The surface our binder covers is made of helices and neighbouring loops, including a stretch near the N-terminus, on an XRE family transcriptional regulator from Rhizobium. The binder is an antibody Fv. All the structures and outcomes we will discuss are computed predictions, untested by experiment.

Target: MIKRIPPHILAAARVAAKLSQEDLAARADVSRHTIMRAEEKGVGLESQVAIEMALKDAGVVIFEAEPDSLLFGIREIKSSD

Starting design: VH: EVQLQQSGAELVRPGALVKLSCKASGFKKTFRSVHWVKQRPEQGLELIGWILVRFGVAIYDPKFQDKASITADTSSNTAYLQLSSLTSEDTAVYYCARGNYGYLPYWGQGTTLTVSS VL: DIKMTQSPSSMSASLGESVTITCKASRDVDQENSWYQQKPWKSPKTLIYYTDKLEDGVPSRFSGSGSGQDYSLTISSLESDDTATYYCLQLFYFPLTFGSGTKLELK

In silico complex, binder last:
């Protein structure tokens, strides 16, 4: 099941990936406005998945800290850049 | 000039497997997502699932999780819907639609699948 | 699953009238609502996206509105070519869900 990621977690993941909002928007193939919305109040699932995959390609993964906790963590991985 | 061209009609037996295709042409960029939609005779539209083409991630409506497999080939700009263990309930027109995050601007012409014993 | 309750299921109207079709979402879908027209034996055609944005080539007599859980499509100055089935769609929650459709006939 795909869960909604809190806006502050998305913002933290982007910063951890060393990406500007514009950089992330280009990688996720969404508008910068979409990234701004995602980090302020959230976006729909299609946009969230695109953002998550762009972050993963840039070396950052968001994961649920514990099953059904609604607590999320951020992990660095090897970038596919 | 922008087109989603779907593969031709299929007549198959119960229990068979079929793979439907949806080829995009005339787009300036590779398509972002492709959705597959089922419409049974004289019924409404029902989403099967979608694939986020750039990343190869497919997401399914739980009703279709064990029925459908969605893939894409970016080099040919083609998406696929594979349906398995076919029954009469799978008799329908299947549409592909190109997503643009938040709506479905382009639709294919539909592929008629008939499952008969 | 998010349910899109579309009403009415069918309607008749006269040329030149205005009609409104509604969809109520079971949860707030943050204006990620779109509207589609489908004529017999044809694939759906996009009319409205992001609740109130008109798709290129769609006449301005089609309009959309809404927020939160409540969305509508209005067709003003009805023409015979508007005979079709209309569907709403939400794309904010998984799974993405269509309304059940509204069949519009012109007298």
């Amino acid at each position: 099941m795909i869960k909604r990621i809190p806006p502050h977690i998305l913002a933290a993941a982007r910063v951890a990936a060393k990406l500007s909002q514009e950089d992330l928007a280009a990688r996720a193939d969404v508008s910068r406005h979409t990234i701004m919305r995602a980090e302020e109040k959230g976006v729909g699932l299609e946009s969230q998945v695109a953002i998550e995959m762009a972050l993963k390609d840039a070396g950052v993964v968001i994961f649920e800290a514990e099953p059904d906790s609604l607590l999320f963590g951020i992990r660095e991985i090897k970038s596919s850049d | 000039e922008v087109q989603l061209q779907q593969s031709g009609a299929e007549l198959v037996r119960p229990g068979a497997l079929v793979k439907l295709s949806c080829k995009a042409s005339g787009f300036k960029k590779t398509f972002r997502s492709v959705h597959w939609v089922k419409q049974r005779p004289e019924q409404g539209l029902e989403l099967i699932g979608w694939i986020l083409v750039r990343f190869g991630v497919a997401i399914y409506d739980p009703k279709f999780q064990d029925k459908a497999s969605i893939t894409a080939d970016t080099s040919s700009n083609t998406a696929y819907l594979q349906l398995s263990s076919l029954t009469s309930e799978d008799t329908a027109v299947y549409y592909c639609a190109r997503g643009n995050y938040g709506y479905l601007p382009y639709w294919g012409q539909g592929t008629t699948l008939t499952v008969s014993s | 699953d998010i349910k899109m309750t579309q009403s009415p299921s069918s309607m008749s109207a006269s040329l030149g009238e205005s009609v409104t079709i509604t969809c109520k979402a079971s949860r707030d879908v943050d204006q990620e609502n779109s509207w589609y027209q489908q004529k017999p034996w044809k694939s759906p055609k996009t009319l409205i996206y992001y609740t109130d944005k008109l798709e290129d080539g769609v006449p301005s007599r089609f309009s959309g509105s809404g927020s939160g859980q409540d969305y509508s499509l209005t067709i003003s100055s009805l023409e015979s070519d508007d005979t079709a089935t209309y569907y709403c769609l939400q794309l904010f929650y998984f799974p993405l869900t269509f309304g059940s459709g509204t069949k519009l006939e012109l007298k």

Numbering runs sequentially along each chain, with no antibody scheme. Binder residues are marked heavy or light, and unmarked residues belong to the target. Each mutant is built on the best design so far and compared with it.

## Mutant 1

We begin with heavy R54A and F55M, plus light D30K and Y93S. Heavy R54 hydrogen bonds to the R27 backbone, and heavy F55 rests on A50, M53 and A54. Light Y93 grazes R4, while light D30 has no lasting contact.

With these substitutions, predicted affinity falls sharply. The mutant has no reliable placement on the target. Losing the backbone bond may contribute, but we cannot separate the causes, and we keep the starting design.

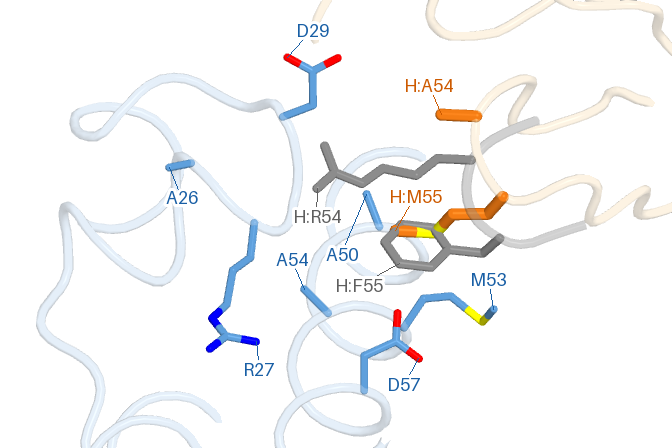
Heavy F55M and R54A near target R27, A50, M53 and A54, with old side chains gray, new ones orange and target residues blue. Throughout, dashed lines are the polar contacts of just the one model drawn; the text follows the consensus of the predictions, so the two can differ.

## Mutant 2

Next come heavy L52G and R54F, with light F92M and F94Y. Heavy L52 lies against V49 and A50, and heavy R54 bonds to R27. Light F92 leans on R4, and light F94 brushes L45.

In this variant, predicted recognition is much poorer, so we discard it. Again, no dependable pose emerges. Glycine removes a nonpolar side chain and phenylalanine cannot donate arginine's hydrogen bond; either could matter.

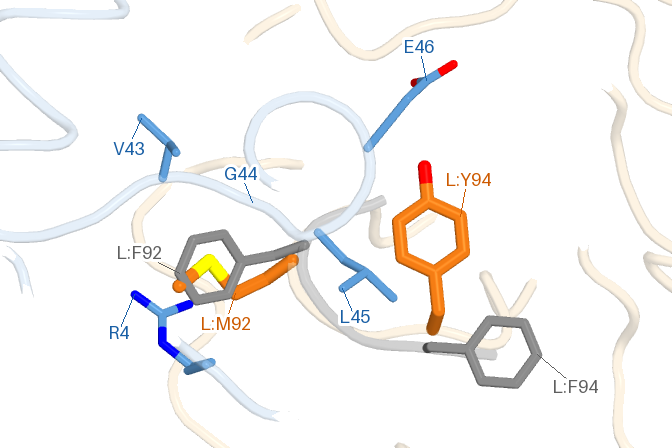
Light F92M and F94Y, overlaid on the earlier pose, near target R4 and L45.

## Mutant 3

Now we pair heavy R54K with heavy G102D. The arginine holds the R27 backbone, and the glycine only skims E46.

Swapping these in gives a stronger predicted binder, and both carry forward. Lysine keeps the R27 bond. Heavy D102 sits against G44 and hydrogen bonds to the S47 backbone, which may outweigh its closeness to negatively charged E46. Neither substitution is tested alone.

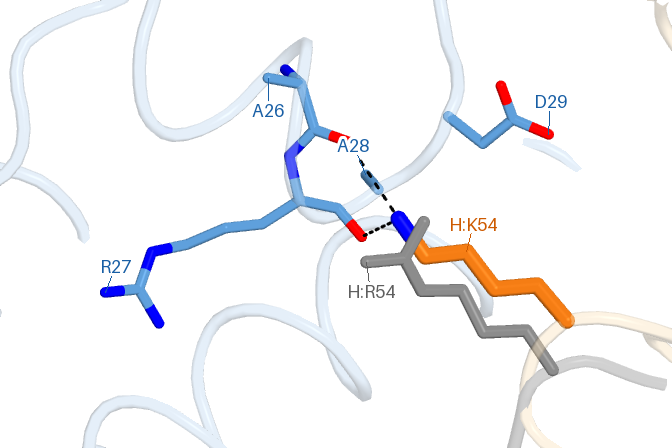
Heavy R54K beside target R27, A28 and D29.

## Mutant 4

Consider heavy F55W, where the phenylalanine currently covers M53 and A54.

The prediction: a better binder, and we keep it. Tryptophan also reaches A28, A50 and D57, hydrogen bonding to the last, while heavy K29 gains a salt bridge with D29. A broader ring with an NH donor plausibly suits this nonpolar patch and its acidic edge.

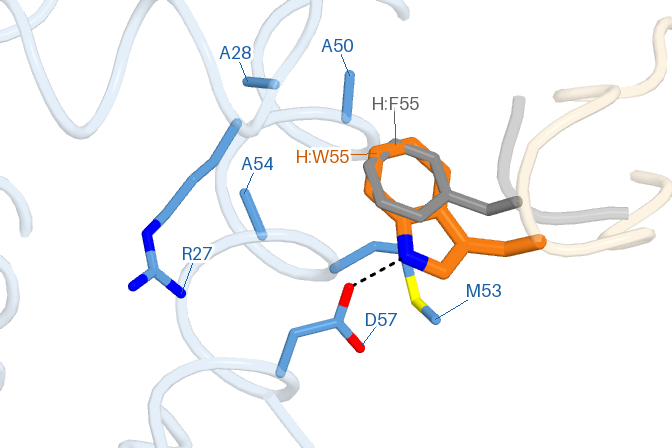
Heavy F55W among target A28, A50, M53, A54 and D57.

## Mutant 5

Here we combine heavy R32Y and W55F. The arginine forms a salt bridge with D29, and the tryptophan spans the patch we just saw.

Predicted affinity decreases steeply relative to the best design so far, which we retain. Tyrosine finds no stable partner, and phenylalanine covers only M53 and A54. The lost charge pair and the smaller ring are both suspects.

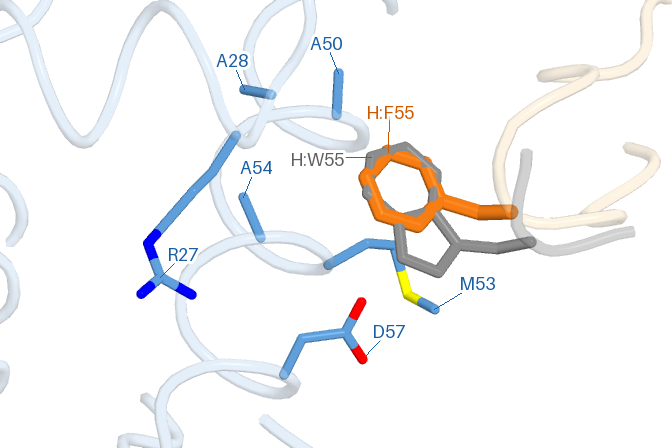
Heavy W55F facing target A28, A50, M53, A54 and D57.

## Mutant 6

Take heavy K54S with heavy Y101W. The lysine bonds to the R27 backbone, and the tyrosine lies against V30, E46, S47 and A50.

The pair appears to impair predicted binding severely and is dropped. The pose becomes uncertain. Serine may be too short to reach R27, or tryptophan too bulky for its space.

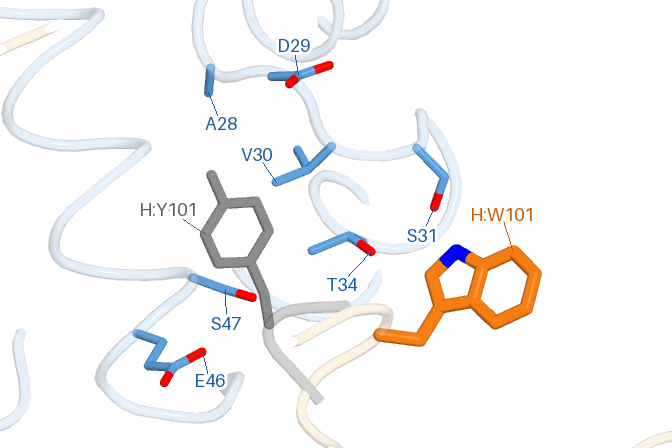
Heavy Y101W, overlaid on the earlier pose, near target V30, E46 and S47.

## Mutant 7

Heavy K54D changes only the residue that bonds to the R27 backbone.

With aspartate there, predicted affinity falls a long way, and we keep lysine. No trustworthy pose remains. A carboxylate cannot donate a hydrogen bond to a backbone carbonyl, and nearby D29 and D57 may repel it.

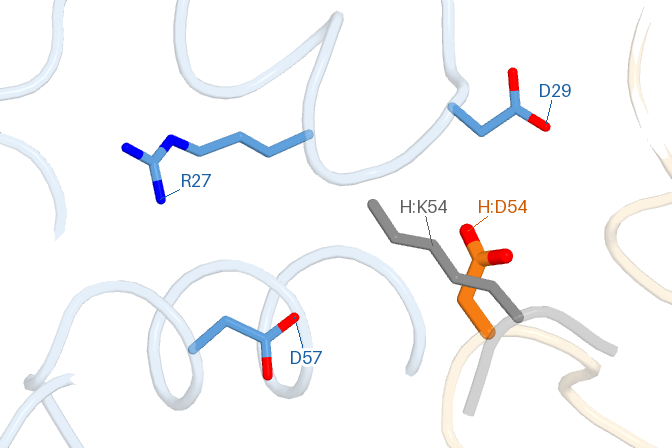
Heavy K54D, overlaid on the earlier pose, near target R27, D29 and D57.

## Mutant 8

We turn to heavy S33T and I59L, with light Y50F and F92P. Heavy S33 and I59 make glancing contact with E46 and I2, respectively. Light Y50 rests on R37, and light F92 lies along R4, bonding to it through its own backbone.

In this variant, predicted recognition is poorer, so we set it aside. The heavy contacts stay marginal, both substituted light residues disengage, and light E32 loses its bond to the G44 backbone. Proline, lacking both an aromatic ring and a backbone NH, is a plausible but unproven cause.

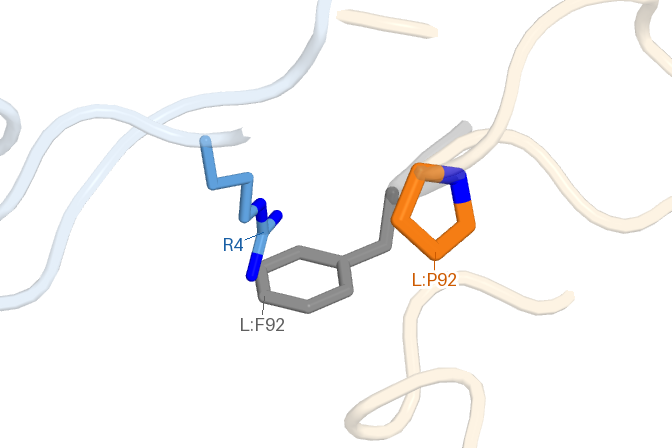
Light F92P beside target R4.

## Mutant 9

Heavy K54E puts a longer acid in place of the lysine that bonds to R27.

Swapping it in leaves a much weaker predicted binder, and lysine stays. Glutamate makes no sustained contact, and a new salt bridge between light D30 and K41 does not compensate. Since both acids fare badly, charge and hydrogen bond donation probably matter more than length alone.

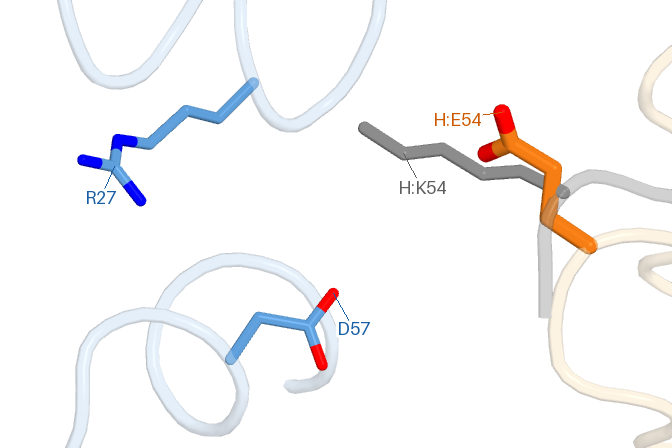
Heavy K54E near target R27 and D57.

## Mutant 10

Light E32Y replaces a glutamate that forms a salt bridge with R37 and a hydrogen bond to the G44 backbone.

The prediction: a far better binder, which we adopt. Tyrosine hydrogen bonds to R37 and lies across V43 and G44. Heavy D102 trades a salt bridge with R37 for contact with G44 and the E46 backbone, while heavy K29 loses its bridge to D29 and heavy W55 eases away from D57. This loop seems to reward an uncharged side chain covering it, though the surrounding shifts may contribute.

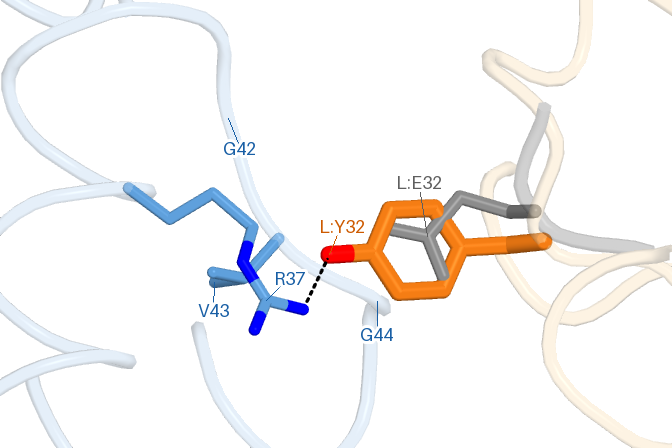
Light E32Y beside target R37, V43 and G44.

## Mutant 11

Now we try heavy D102N with light D30L, Y32R and F92L. Heavy D102 bonds to the backbone of G44, E46 and S47, and to the S47 side chain. Light D30 skims K41 and G42, light Y32 engages R37, V43 and G44, and light F92 contacts R4 and V43.

Predicted affinity decreases greatly, and we keep none of them. Asparagine loses the hydrogen bond network, both leucines merely graze the target, and light L91 and L96 let go of L45. Light R32 bonds to the G42 backbone but brings positive charge close to R37. Several of these changes could share the blame.

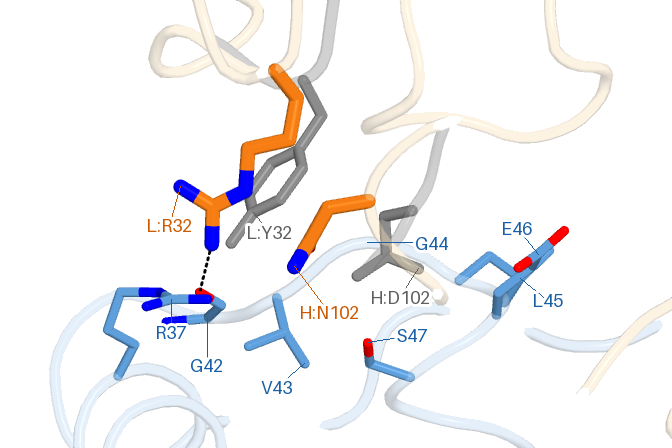
Heavy D102N and light Y32R around target R37, G42, G44, E46 and S47.

## Mutant 12

Next are heavy R32K and K54R, with light Y32V and F94H. Heavy R32 touches D29 and pairs with E46, and heavy K54 bonds to R27. Light Y32 engages R37, V43 and G44, while light F94 covers M1, I2 and L45.

The set appears to have little effect on predicted binding and is not carried forward. Heavy K32 forms a salt bridge with D29, and heavy R54 keeps the R27 bond. Light V32 still covers G44, and light H94 holds I2 and L45. Preserving these roles probably explains the tolerance, though gains and losses could cancel.

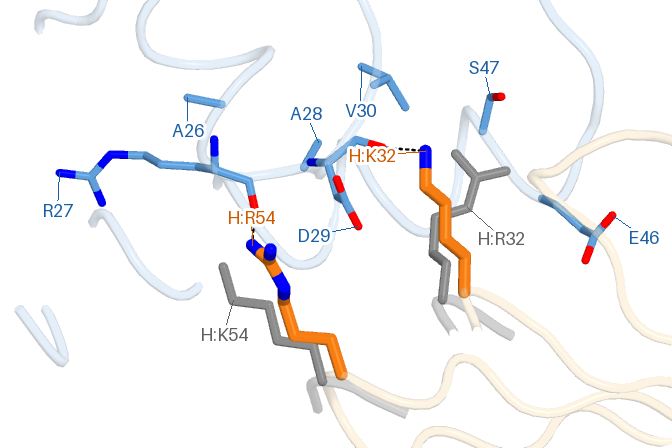
Heavy R32K and K54R near target R27, D29 and E46.

## Mutant 13

Consider heavy W55K with light L91W. The tryptophan covers A28, A50, M53 and A54 and bonds to D57; the leucine makes a backbone-to-backbone hydrogen bond with L45.

With this pair, predicted affinity falls heavily, so we pass it over. The binder has no convincing placement. Lysine may suit the nonpolar patch poorly, or the new tryptophan may crowd the backbone pairing.

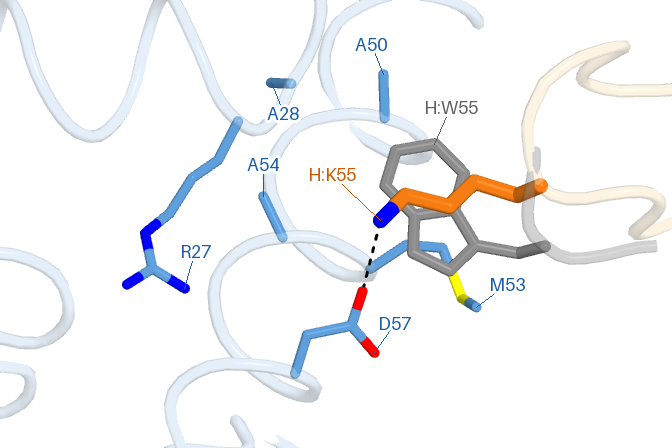
Heavy W55K near target A50, M53, A54 and D57.

## Mutant 14

Light L96W enlarges a leucine that sits against L45.

In this variant, predicted recognition is poorer, and leucine stays. The ring contacts E46 instead, and light F94 loses M1, although heavy W55 settles against D57. Giving up a nonpolar partner for a charged one is the likely cost.

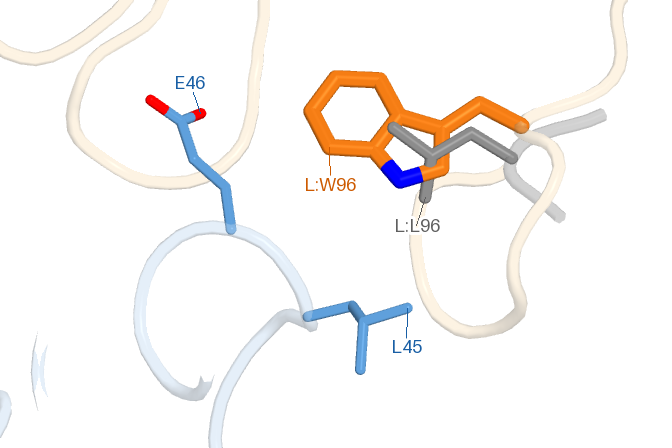
Light L96W beside target L45 and E46.

## Mutant 15

We revisit heavy W55F, this time alone. The tryptophan still covers the patch around M53 and bonds to D57.

Swapping in phenylalanine leaves an about equally good predicted binder, so we keep tryptophan. The smaller ring touches M53, A54 and D57 without the hydrogen bond. Tryptophan's earlier advantage thus seems to depend on context. This also points toward heavy R32Y in mutant 5, although that background lacked light Y32.

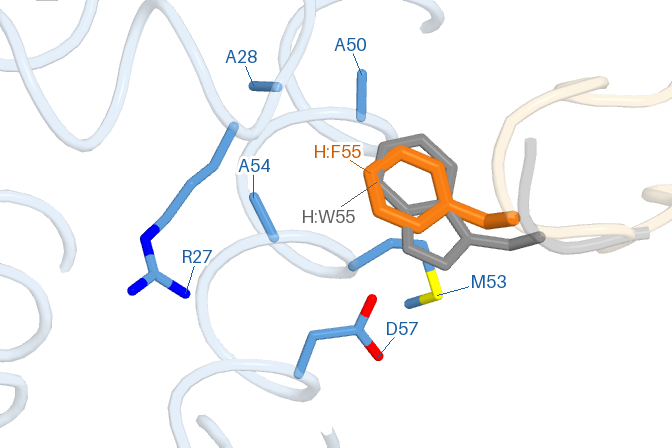
Heavy W55F against target M53, A54 and D57.

## Mutant 16

Light D30Y replaces an aspartate at the fringe of K41 and G42.

The prediction: essentially no change in binding, and aspartate stays. Tyrosine finds no lasting contact, though light Y50 now rests on R37. This position probably contributes little in this setting.

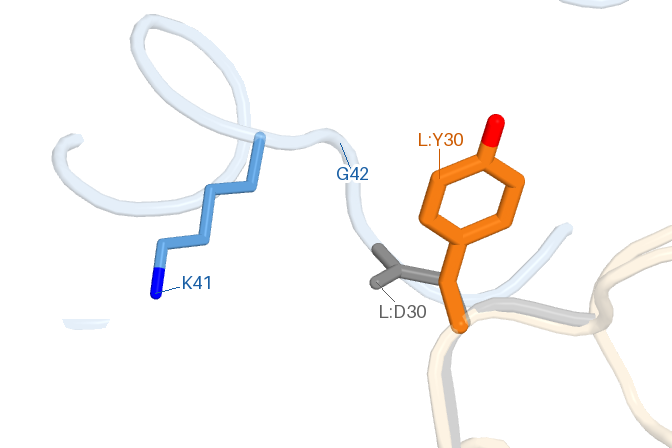
Light D30Y near target K41 and G42.

## Mutant 17

Here we combine heavy V57L and Y101K with light Q31I and F94H. Heavy V57 contacts M53, and light F94 covers M1, I2 and L45. Neither heavy Y101 nor light Q31 currently engages the target.

Predicted affinity increases over the best design so far, and all four carry forward. Heavy L57 stays on M53, light H94 keeps I2 and L45, and heavy K101 has no steady partner. Light I31 gains contact with R37, perhaps along the arginine's nonpolar stem, but we cannot credit any one substitution.

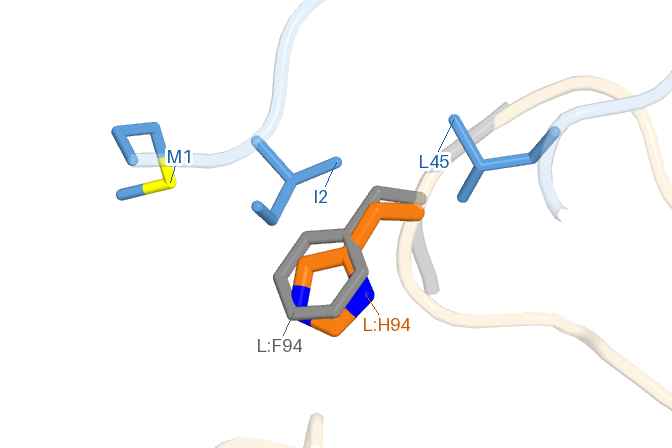
Light F94H beside target M1, I2 and L45.

## Mutant 18

Heavy I59L moves the branch point of a side chain touching I2 and V49.

It appears to leave predicted binding about the same, so isoleucine stays. Leucine keeps I2 and loses V49, suggesting that the latter contact is dispensable.

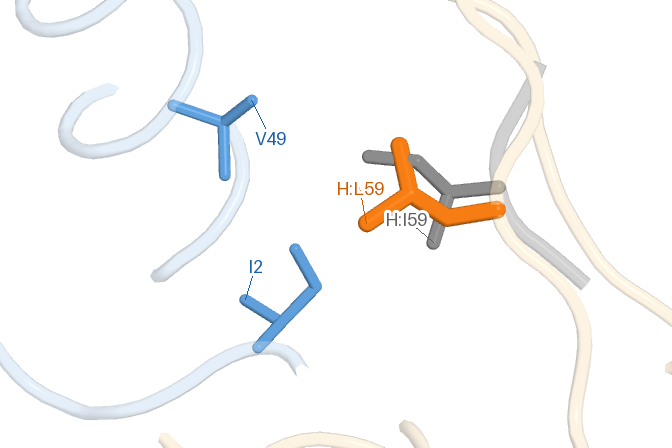
Heavy I59L near target I2 and V49.

## What this target wants

The best design overall is mutant 17, with a confidently modelled interface and far better predicted binding than the start. It carries heavy R54K, F55W, V57L, Y101K and G102D, and light Q31I, E32Y and F94H.

Final design: VH: EVQLQQSGAELVRPGALVKLSCKASGFKKTFRSVHWVKQRPEQGLELIGWILVKWGLAIYDPKFQDKASITADTSSNTAYLQLSSLTSEDTAVYYCARGNKDYLPYWGQGTTLTVSS VL: DIKMTQSPSSMSASLGESVTITCKASRDVDIYNSWYQQKPWKSPKTLIYYTDKLEDGVPSRFSGSGSGQDYSLTISSLESDDTATYYCLQLFYHPLTFGSGTKLELK

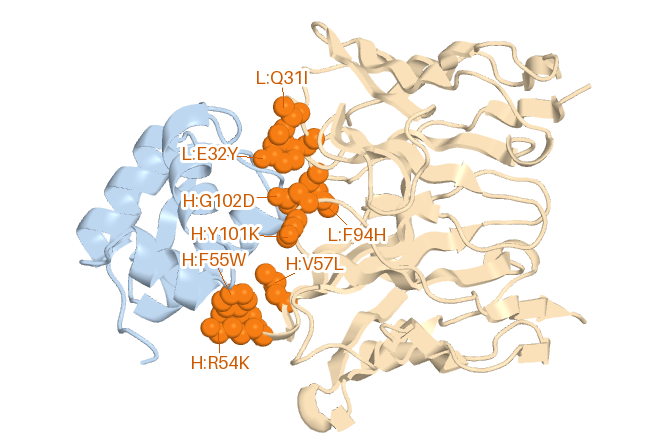
The whole final complex, with the target pale blue, the binder pale orange and side chains that differ from the start as orange spheres.

On the heavy chain, the predictions favor lysine or arginine at position 54, bonding to the R27 backbone, and at position 32, near D29 and E46. They favor an aromatic ring at heavy 55 over M53 and A54, flanked by nonpolar side chains at heavy 52, 57 and 59. Heavy D102 bonds to the backbone from G44 to S47, while heavy S33 and H35 bond to E46, though their separate contributions are untested.

On the light chain, the predictions favor an uncharged residue over G44 at position 32, where tyrosine gives the clearest single gain. They also support keeping light F92 on R4, the light L91 backbone paired with L45, and leucine at light 96.

Above all, the predictions argue against acids at heavy 54, and also against tryptophan at light 96. With less certainty, because these come in combinations, they disfavor removing the charge at heavy 32 or 102, removing the ring at heavy 55 or light 92, and placing arginine at light 32 beside the target's R37.